Client: The target is a phage tail protein from Enterobacterales, possibly one domain of it, and the binder is an antibody Fv, each chain numbered sequentially.
Target sequence: MAKKDLRSLAIAPRAGFRHKTVVVPEWDGATVILREASSGAWLRWREVAVKGEANPDETVKASIEDQITNNILADVTLFVDVLLDESGLQAFSNEDIPLVAESYGPVHARLLKEALDLSKQDIETAEKK
Starting antibody, heavy then light: VH: QVQLKESGPDLVQPSQTLSLTCTVSGFSLTSNDVHWVRQPPGKGLEWVGTLYYDGDTSYNSALKSRLSISRDTSKNQVFLKLSSLETEDTAMYYCTRTRTFRHIGPMFTYWGQGTSVTVSS VL: DIQMTQTTSSLSASLGDRVTFSCRASQDVESHLNWYQQKPDGTVKLLIFYTFLLWSGVPSRFSGSGSGTDYSLTIANLEQEDFATYFCQQSKDYPLTFGSGTKLEIK

The two are predicted to dock like this:
């Protein structure tokens, strides 16, 4: 695609989001683009993370293992949203969440944290050189 | 149904030890953290301490030397002991269940109704 | 310790109004900021966590915003049940600390 119209540019996955390019040594030096999490991704995260909390009459008997599994699944909903390939397209879709969750580990968590940190006060840091 | 209920004496004397019980239902103490939070009359809320799901504790440093938090998981109870009471320890005492998510930190999701404690001679 | 400041101790408003509560942290809390409602009978409920995420069962007329040290809670279209005291709380570092609260009173 040598040309893109304004419509395509405005709806591209990183349009309107802070982002940065990262090289991932653990993935054979793959290059990815991390972006801020979308509002839709945070809403999906919330739905997973607070599952079973909607009704105070519900009895919550989840084991610690179930809570850890649920927390990983919630984080994966954010991870698939923030991870772009080097062309700027999402590397995974929401349908890939179960597959990604099976392999989710310290590298994925590091990348998610870097993406979530894009929303923090970068201007303050730059001023204090 | 998730519930927490605080119980204990409503009037205690200075230098005595406050003993409060939080009785929980609808969740397991071995899978959830419980906090104590207090509110002195006309003032804001103050975090007192945490009992973690694994039995570890974390205490507000201002209270740490006088504070002990423990549990009995078979009775679904969490205990607060605050020794060497002062009139400034007069407060409404709440127990709360917390949730902590990676990247977000703890939040007090469900609260007991609170129990009023007056420290007065 | 991170101090949380709510400089306004009370607000007056009418049913249907929009109100905004302010909260300032003594240092960057990185969006680790929660909001609670305390009714006159002492009942406390979580409203908002992580600056803007609604807890389960909380009506959409509640919203939160902010970053760094400055955070806000907004209630649109006030209802009778909304007249209560509102507290912010940071969960960035221990000790977990609360603001002093802002009481919302009916005009």
């Amino acid at each position: 695609m040598a040309k893109k119209d304004l419509r395509s540019l405005a709806i591209a996955p990183r349009a309107g989001f802070r982002h940065k390019t990262v090289v991932v040594p653990e993935w054979d030096g793959a290059t990815v683009i991390l972006r801020e999490a979308s509002s839709g991704a945070w809403l999906r995260w919330r739905e997973v993370a607070v599952k079973g909390e909607a009704n105070p009459d519900e009895t919550v008997k989840a084991s610690i293992e179930d809570q850890i599994t649920n927390n990983i699944l919630a984080d994966v909903t954010l991870f698939v949203d923030v991870l772009l390939d080097e062309s700027g397209l999402q590397a995974f879709s929401n349908e890939d969440i179960p597959l990604v969750a099976e392999s989710y580990g310290p590298v994925h968590a590091r990348l998610l944290k870097e993406a979530l940190d894009l929303s923090k006060q970068d201007i303050e840091t730059a001023e204090k050189k | 149904q998730v519930q927490l209920k605080e119980s204990g004496p409503d009037l205690v004397q200075p230098s005595q030890t406050l003993s409060l019980t939080c009785t929980v239902s609808g969740f397991s103490l071995t899978s959830n953290d419980v906090h104590w939070v207090r509110q002195p009359p006309g003032k804001g809320l103050e975090w007192v301490g945490t009992l973690y799901y694994d039995g570890d504790t974390s205490y507000n440093s201002a209270l740490k030397s006088r504070l002990s938090i423990s549990r009995d998981t078979s009775k679904n109870q969490v205990f607060l002991k605050l020794s060497s009471l002062e009139t400034e320890d007069t407060a409404m005492y709440y127990c709360t269940r917390t949730r902590t998510f990676r990247h977000i930190g703890p939040m007090f999701t469900y609260w007991g109704q609170g129990t009023s404690v007056t420290v007065s001679s | 310790d991170i101090q949380m400041t709510q400089t306004t101790s009370s607000l007056s408003a009418s049913l249907g109004d929009r109100v905004t509560f302010s909260c300032r942290a003594s240092q960057d809390v990185e969006s680790h900021l929660n909001w609670y409602q305390q009714k006159p009978d002492g009942t406390v409920k979580l409203l908002i966590f992580y600056t803007f995420l609604l807890w389960s069962g909380v009506p959409s007329r509640f919203s939160g915003s902010g970053s760094g040290t400055d955070y806000s809670l907004t209630i649109a279209n006030l209802e009778q049940e909304d007249f209560a005291t509102y507290f912010c709380q940071q969960s960035k570092d221990y000790p977990l600390t609360f603001g002093s609260g802002t009481k919302l009173e009916i005009k």

Consultant: The structures and the binding effects discussed here all come from computation; none has been measured.

Client: The first candidate is heavy Gly26→His/light Phe52→Leu. Gly26, in CDR-H1, makes no lasting contact with the target, while Phe52, in CDR-L2, stacks against the target's Trp42. Up, down, or flat?

Consultant: Down, by prediction, so the reference stays as it is. His26 now rests on target Glu58, but Leu52 loses Trp42. The pose shifts, and light Trp55 drops its backbone hydrogen bond to Arg46. Leucine offers no aromatic face to Trp42, which may contribute, though the two mutations can't be separated.

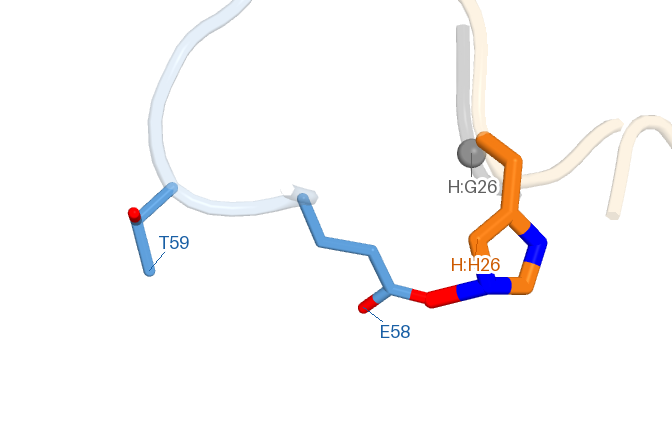
Close-up of heavy Gly26→His, with the old side chain in gray, the new one in orange and target residues Glu58 and Thr59 in blue. In every panel, a dashed line is a polar contact in that particular model; the text follows the consensus of the predictions, so the two can differ.

Client: Next, heavy Arg99→Gly/light Phe49→Met. Arg99, in CDR-H3, forms a salt bridge with target Glu53. Phe49, a light framework residue, lies against Trp45 and Val50. Should this go into the affinity-maturation round?

Consultant: No; it is predicted to undermine binding. Gly99 touches nothing on the target, and Met49 moves over to Arg46. Methionine lacks the ring that Phe49 sets against Trp45, a plausible part of the loss. The reference is unchanged.

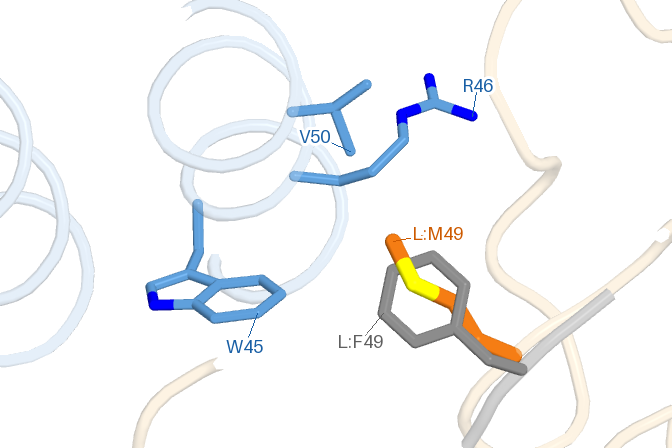
Close-up of light Phe49→Met, with target residues Trp45, Arg46 and Val50 and the old binder laid onto the new pose.

Client: Light Trp55→Ser/Ser56→Leu, both in CDR-L2. Trp55 packs against target Val50 and Glu53, and its backbone hydrogen-bonds to Arg46. The Ser56 side chain hydrogen-bonds to the backbone of Glu53. Does binding rise?

Consultant: No, it is predicted to fall, and by a lot. The model gives no trustworthy placement for the variant, so there are no new contacts to read. Serine is probably too small to cover what the tryptophan covered. The reference holds.

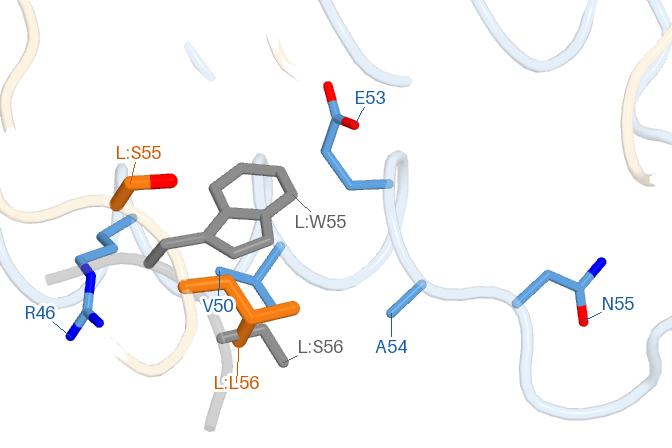
Close-up of light Trp55→Ser/Ser56→Leu, with target residues Arg46, Val50, Glu53, Ala54 and Asn55.

Client: Heavy Arg102→Tyr/light Phe49→Ser. Arg102, in CDR-H3, only grazes target Asp75 and Ala109; Phe49 still covers Trp45 and Val50. Is the interaction likely to be reinforced?

Consultant: No, the models expect it to be badly undermined. Again the variant has no dependable pose. Small, polar serine is likely a poor stand-in for phenylalanine beside a tryptophan and a valine, but Tyr102 may share the blame. The reference stays.

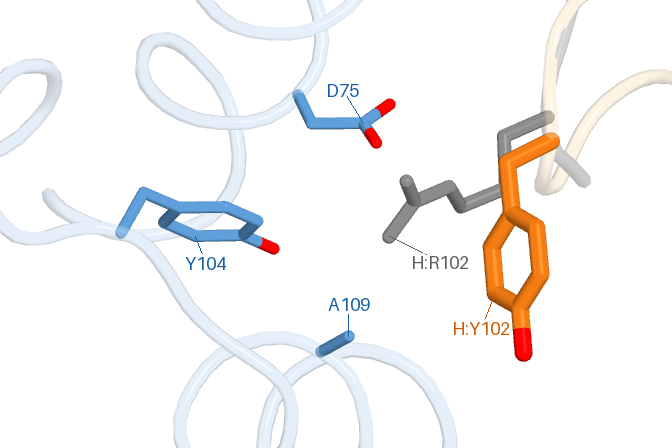
Close-up of heavy Arg102→Tyr, with target residues Asp75, Tyr104 and Ala109.

Client: Heavy Ser28→Ile/light Tyr50→Ile. Ser28, in CDR-H1, has no lasting target contact; Tyr50, in CDR-L2, packs against Trp42. Would ordering this give me a better binder than I have now?

Consultant: No, a much worse binder, as predicted. Neither isoleucine settles on the target. The pose shifts, and light Phe52, Leu53 and Trp55 lose contacts with Trp42, Trp45 and Arg46 respectively. Losing the aromatic ring at light 50 may loosen this patch. The reference is kept.

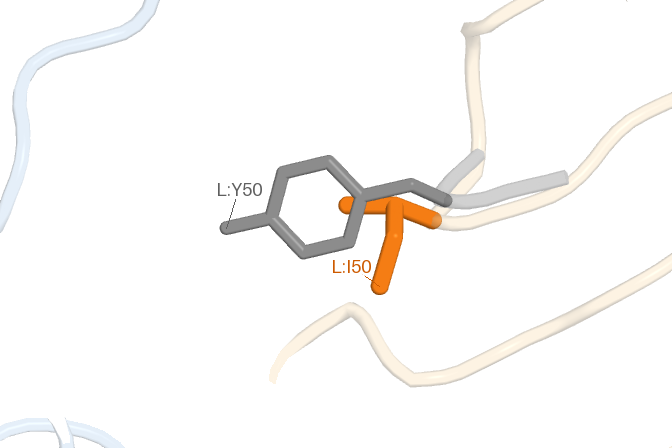
Close-up of light Tyr50→Ile, with the old binder laid onto the new pose and no target residue close enough to be drawn.

Client: Heavy Asn32→Tyr/Thr100→Leu. Asn32, in CDR-H1, grazes target Gln67; Thr100, in CDR-H3, has no lasting contact. Up, down, or flat?

Consultant: Up, by prediction, and both mutations enter the reference. Yet Tyr32 only brushes Glu53 and Gln67, and Leu100 still reaches nothing. The pose shifts, and heavy Arg99 adds packing against Glu53. These contacts don't really explain the gain.

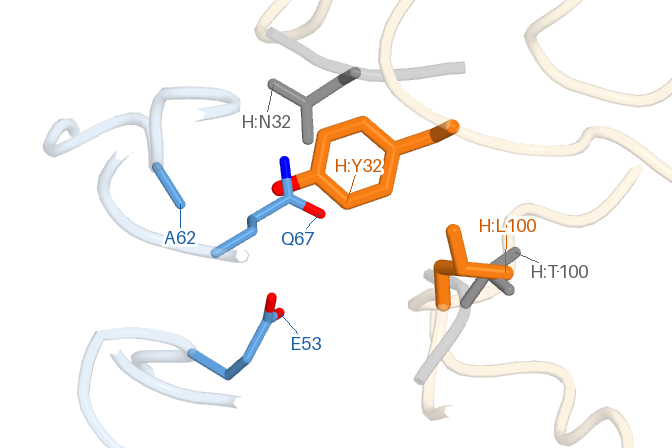
Close-up of heavy Asn32→Tyr/Thr100→Leu, with target residues Glu53, Ala62 and Gln67.

Client: From that reference, heavy Leu100→Asn/Tyr110→Gly, both in CDR-H3. Leu100 has no lasting contact. The Tyr110 side chain hydrogen-bonds to the backbone of target Ala54 and packs against Pro56. Should it go into the next round?

Consultant: No; the prediction is weaker binding. Asn100 grazes Asn71, and Gly110 touches nothing. Heavy Ser31, Tyr32 and Phe101 pick up contacts with Gln67 and Asn71, but light Trp55 loses its backbone bond to Arg46. Glycine has no side chain to replace the tyrosine's contacts, a likely factor. The reference stands.

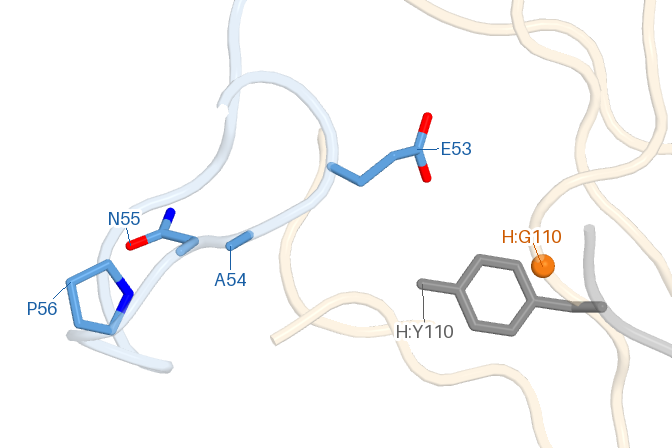
Close-up of heavy Tyr110→Gly, with target residues Glu53, Ala54, Asn55 and Pro56.

Client: Light Asp28→Gln/Leu53→Asp. Asp28, in CDR-L1, hydrogen-bonds to target Gln121 and packs against it. Leu53, in CDR-L2, nestles among Trp42, Leu43, Trp45 and Arg46. Does binding rise?

Consultant: No, it is predicted to fall sharply, and no reliable pose emerges. A charged aspartate probably sits badly among two tryptophans and a leucine, although Gln28 changes at the same time. The reference remains.

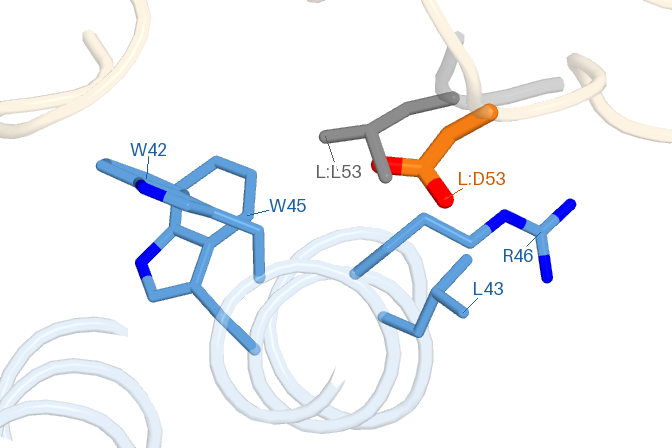
Close-up of light Leu53→Asp laid onto the earlier design's pose, with target residues Trp42, Leu43, Trp45 and Arg46.

Client: Light Phe49→Tyr/Tyr94→Asn. Phe49 now packs against target Trp45, Arg46 and Val50; Tyr94, in CDR-L3, has no lasting contact. Is the interaction likely to be reinforced?

Consultant: No, it is likely undermined, according to the models. Tyr49 keeps only Trp45, and Asn94 reaches nothing. Heavy-chain contacts with Gln67 and Asn71 appear, while light Leu53 lets go of Leu43 and Arg46. The tyrosine's extra polar group may suit this spot less well than plain phenylalanine. No change to the reference.

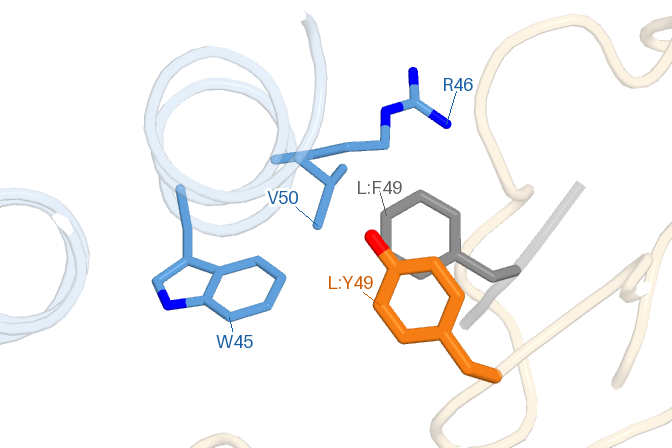
Close-up of light Phe49→Tyr, with target residues Trp45, Arg46 and Val50.

Client: Light Ser31→Phe/His32→Tyr, both in CDR-L1, where neither old residue has a lasting target contact. Would ordering this give me a better binder?

Consultant: Yes, a better binder, as predicted, and both mutations join the reference. Phe31 packs against target Ser119 and Lys120, and Tyr32 hydrogen-bonds to Lys120. Heavy Tyr32 and Phe101 also gain packing, on Gln67 and Asn71. The larger aromatic side chains probably help by covering a stretch previously left open, but they were tried only as a pair.

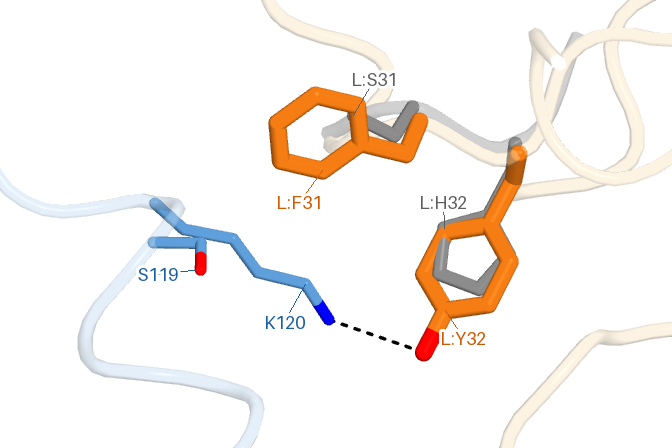
Close-up of light Ser31→Phe/His32→Tyr, with target residues Ser119 and Lys120 and the old binder laid onto the new pose.

Client: Heavy Tyr110→Glu/light Tyr50→His. Tyr110 now hydrogen-bonds to target Glu53, and Tyr50 packs against Trp42. Up, down, or flat?

Consultant: Down, and steeply, by prediction. Glu110 lies close to Glu53, so two negative charges probably repel. His50 still packs against Trp42. Heavy Arg102 gains a salt bridge with Asp75, but Arg99 and Phe101 lose contacts with Asn71. The reference holds.

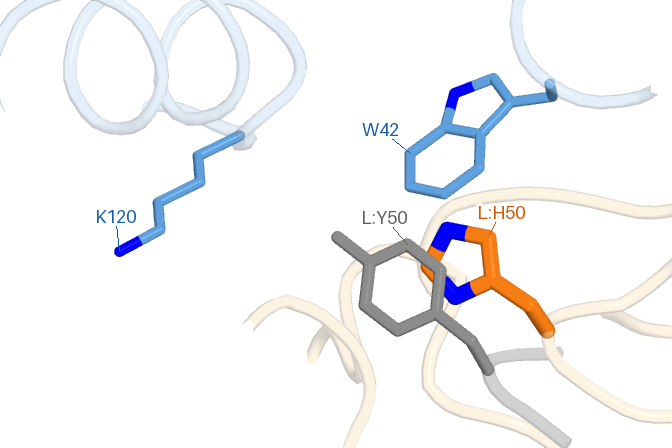
Close-up of light Tyr50→His, with target residues Trp42 and Lys120.

Client: Heavy Gly26→Leu/Arg102→Lys with light Tyr50→Asp/Leu54→Trp. Gly26 grazes target Thr59 and Val60, Arg102 packs against Ala109, Tyr50 against Trp42, and the backbone of Leu54, in CDR-L2, hydrogen-bonds to Arg46. Should it go forward?

Consultant: No; binding is predicted to suffer badly. Leu26 packs against Glu58, Lys102 merely grazes Asp75 and Ala109, and Trp54 keeps the backbone bond. Asp50 gains a salt bridge with Lys120 but gives up Trp42, and light Glu30 and Tyr32 lose their hold on Lys120. That new charge pair may be a poor trade, though four mutations blur the cause. The reference stays.

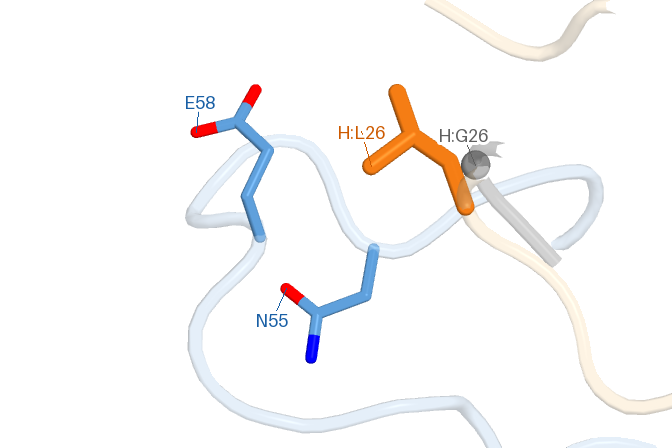
Close-up of heavy Gly26→Leu, with target residues Asn55 and Glu58 and the old binder laid onto the new pose.

Client: Light Tyr32→Gln/Leu54→Gln. Tyr32 hydrogen-bonds to target Lys120, and Leu54 offers its backbone bond to Arg46. Does binding rise?

Consultant: No, the prediction is that it falls. Gln32 reaches nothing, Gln54 only skims Arg46, and light Phe31 loses Lys120. Glutamine lacks the tyrosine's aromatic ring, which may weaken this corner. The reference is unchanged.

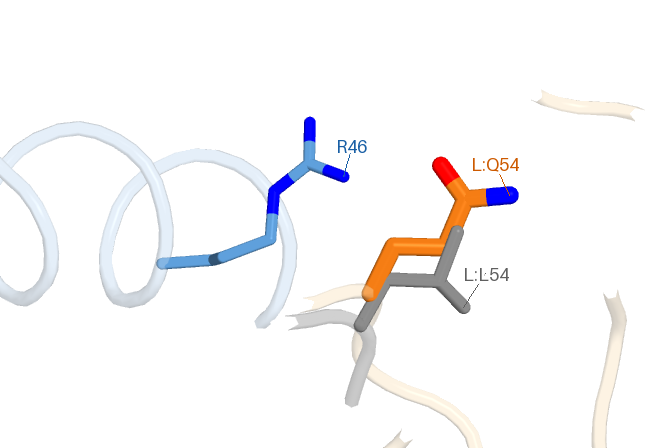
Close-up of light Leu54→Gln, with target residue Arg46.

Client: Heavy Tyr32→Leu/Arg99→Thr. Tyr32 packs against target Gln67. Arg99 has a salt bridge with Glu53, a hydrogen bond to Asn71 and a side-chain hydrogen bond to the backbone of Ala49. Is the interaction likely to be reinforced?

Consultant: No, it is expected to be severely undermined. No dependable pose comes out, so the contacts can't show which mutation does the damage. The reference remains.

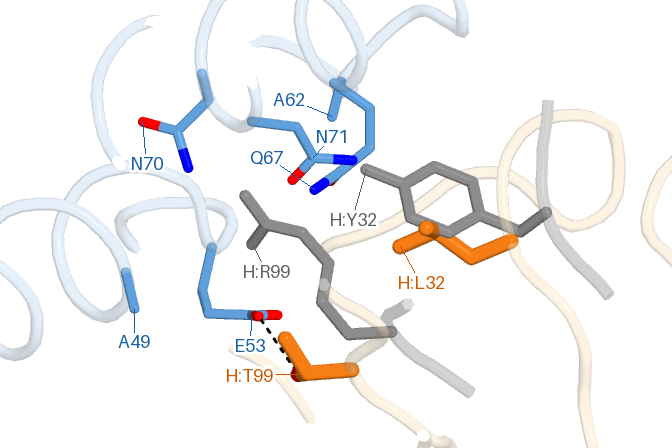
Close-up of heavy Tyr32→Leu/Arg99→Thr, with target residues Ala49, Glu53, Ala62, Gln67, Asn70 and Asn71.

Client: Heavy Arg99→Ala/His103→Phe. Arg99 holds the same three partners, and His103, in CDR-H3, packs against target Leu112, Lys113 and Leu116. Would ordering this give me a better binder?

Consultant: No, a worse binder, as predicted. Ala99 still packs against Glu53, and Phe103 keeps its partners and adds Asp75. But heavy Arg102 loses Ala109, and light Trp55 loses its backbone bond to Arg46; those losses elsewhere may outweigh the gain. The reference stands.

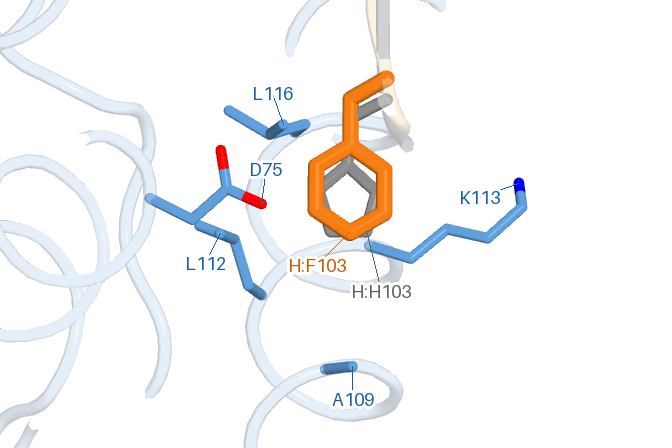
Close-up of heavy His103→Phe, with target residues Asp75, Ala109, Leu112, Lys113 and Leu116.

Client: Heavy Arg99→Ile with light Glu30→Gln/Phe31→Tyr/Leu54→Glu. Arg99 is as before, Glu30 packs against target Lys120, Phe31 against Ser119 and Lys120, and Leu54 has its backbone bond to Arg46. Up, down, or flat?

Consultant: Down, by a wide margin, as predicted. Ile99 packs against Glu53, Gln30 merely grazes Lys120, Tyr31 keeps its packing and adds a side-chain hydrogen bond to the backbone of Ser119, and Glu54 keeps the backbone bond. Light Trp55 loses its own. Swapping Glu30 for neutral glutamine removes a charge that suits Lys120, one possible factor among four mutations. The reference stays.

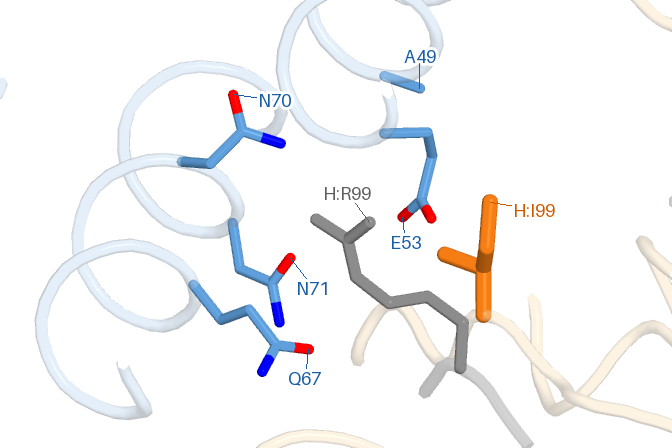
Close-up of heavy Arg99→Ile, with target residues Ala49, Glu53, Gln67, Asn70 and Asn71.

Client: Heavy Arg99→Ala/His103→Phe/Ile104→Val with light Leu96→Phe. Arg99 and His103 have the contacts already described; Ile104, in CDR-H3, packs against target Trp42 and Trp45, and Leu96, in CDR-L3, has no lasting contact. Should it go forward?

Consultant: Yes; it is predicted to boost binding, and all four mutations enter the reference. Ala99 packs against Glu53, Phe103 now spans Asp75, Ala109, Leu112, Lys113 and Leu116, and Val104 keeps both tryptophans. Phe96 still touches nothing. The first two mutations lost as a pair, so adding Val104 and Phe96 turns the result, but which of them matters, and why, the contacts don't say.

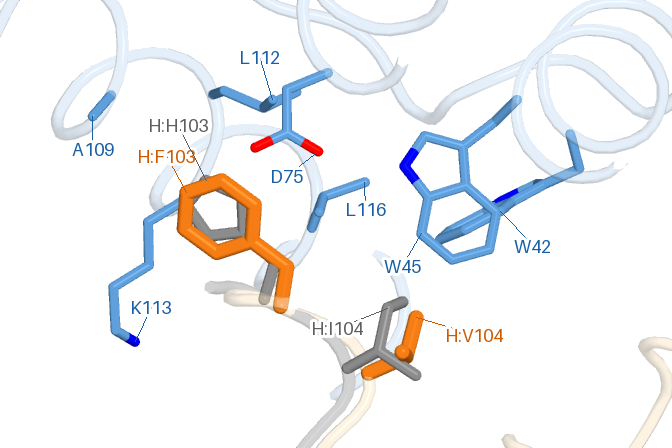
Close-up of heavy His103→Phe/Ile104→Val, with target residues Trp42, Trp45, Asp75, Ala109, Leu112, Lys113 and Leu116.

Client: So which design is best overall?

Consultant: This last reference, predicted to bind far better than the starting antibody. It carries heavy Asn32→Tyr, Arg99→Ala, Thr100→Leu, His103→Phe and Ile104→Val, and light Ser31→Phe, His32→Tyr and Leu96→Phe.
Final antibody, heavy then light: VH: QVQLKESGPDLVQPSQTLSLTCTVSGFSLTSYDVHWVRQPPGKGLEWVGTLYYDGDTSYNSALKSRLSISRDTSKNQVFLKLSSLETEDTAMYYCTRTALFRFVGPMFTYWGQGTSVTVSS VL: DIQMTQTTSSLSASLGDRVTFSCRASQDVEFYLNWYQQKPDGTVKLLIFYTFLLWSGVPSRFSGSGSGTDYSLTIANLEQEDFATYFCQQSKDYPFTFGSGTKLEIK

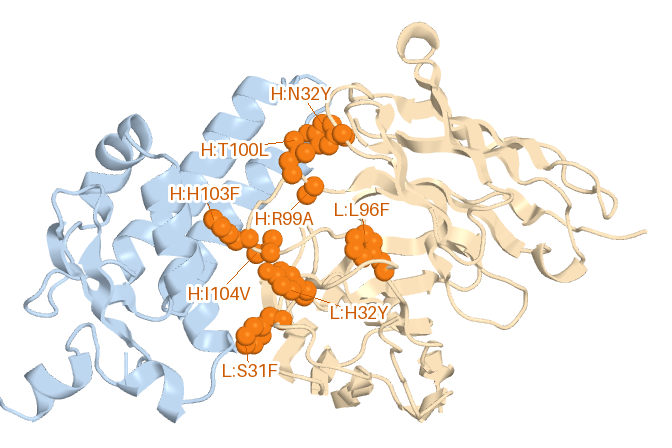
The whole final complex, with the target in pale blue, the binder in pale orange and the side chains that differ from the start as orange spheres.

Client: What does this target want from a binder?

Consultant: The predictions favor a broad greasy and aromatic surface over target Trp42, Trp45 and Val50. Light Phe49, Tyr50, Phe52, Leu53 and Trp55 supply much of it, with heavy Phe101 and Val104. At light 49, methionine, serine and tyrosine all sit in losing candidates; at light 50, so do isoleucine, histidine and aspartate. Every one had a partner mutation, so the pattern is suggestive rather than proven.

Around target Lys120, they favor aromatics at light 31 and 32, with Glu30 kept alongside. Along Ala109, Leu112 and Leu116, phenylalanine at heavy 103 fits the best design, but it lost without the Val104 and Phe96 changes.

Near target Glu53, keep heavy Arg97, whose salt bridge persists throughout the final model, and Tyr110, since glycine and glutamate there both appear in losing sets. Heavy Arg99 looks replaceable: alanine appears in the best design, though glycine, threonine and isoleucine appear only in losing ones. Light Leu54 is best left alone, even though its bond to Arg46 comes from the backbone.

Above all, avoid placing acids beside Glu53 or among the tryptophans, and avoid shrinking the large side chains that cover them.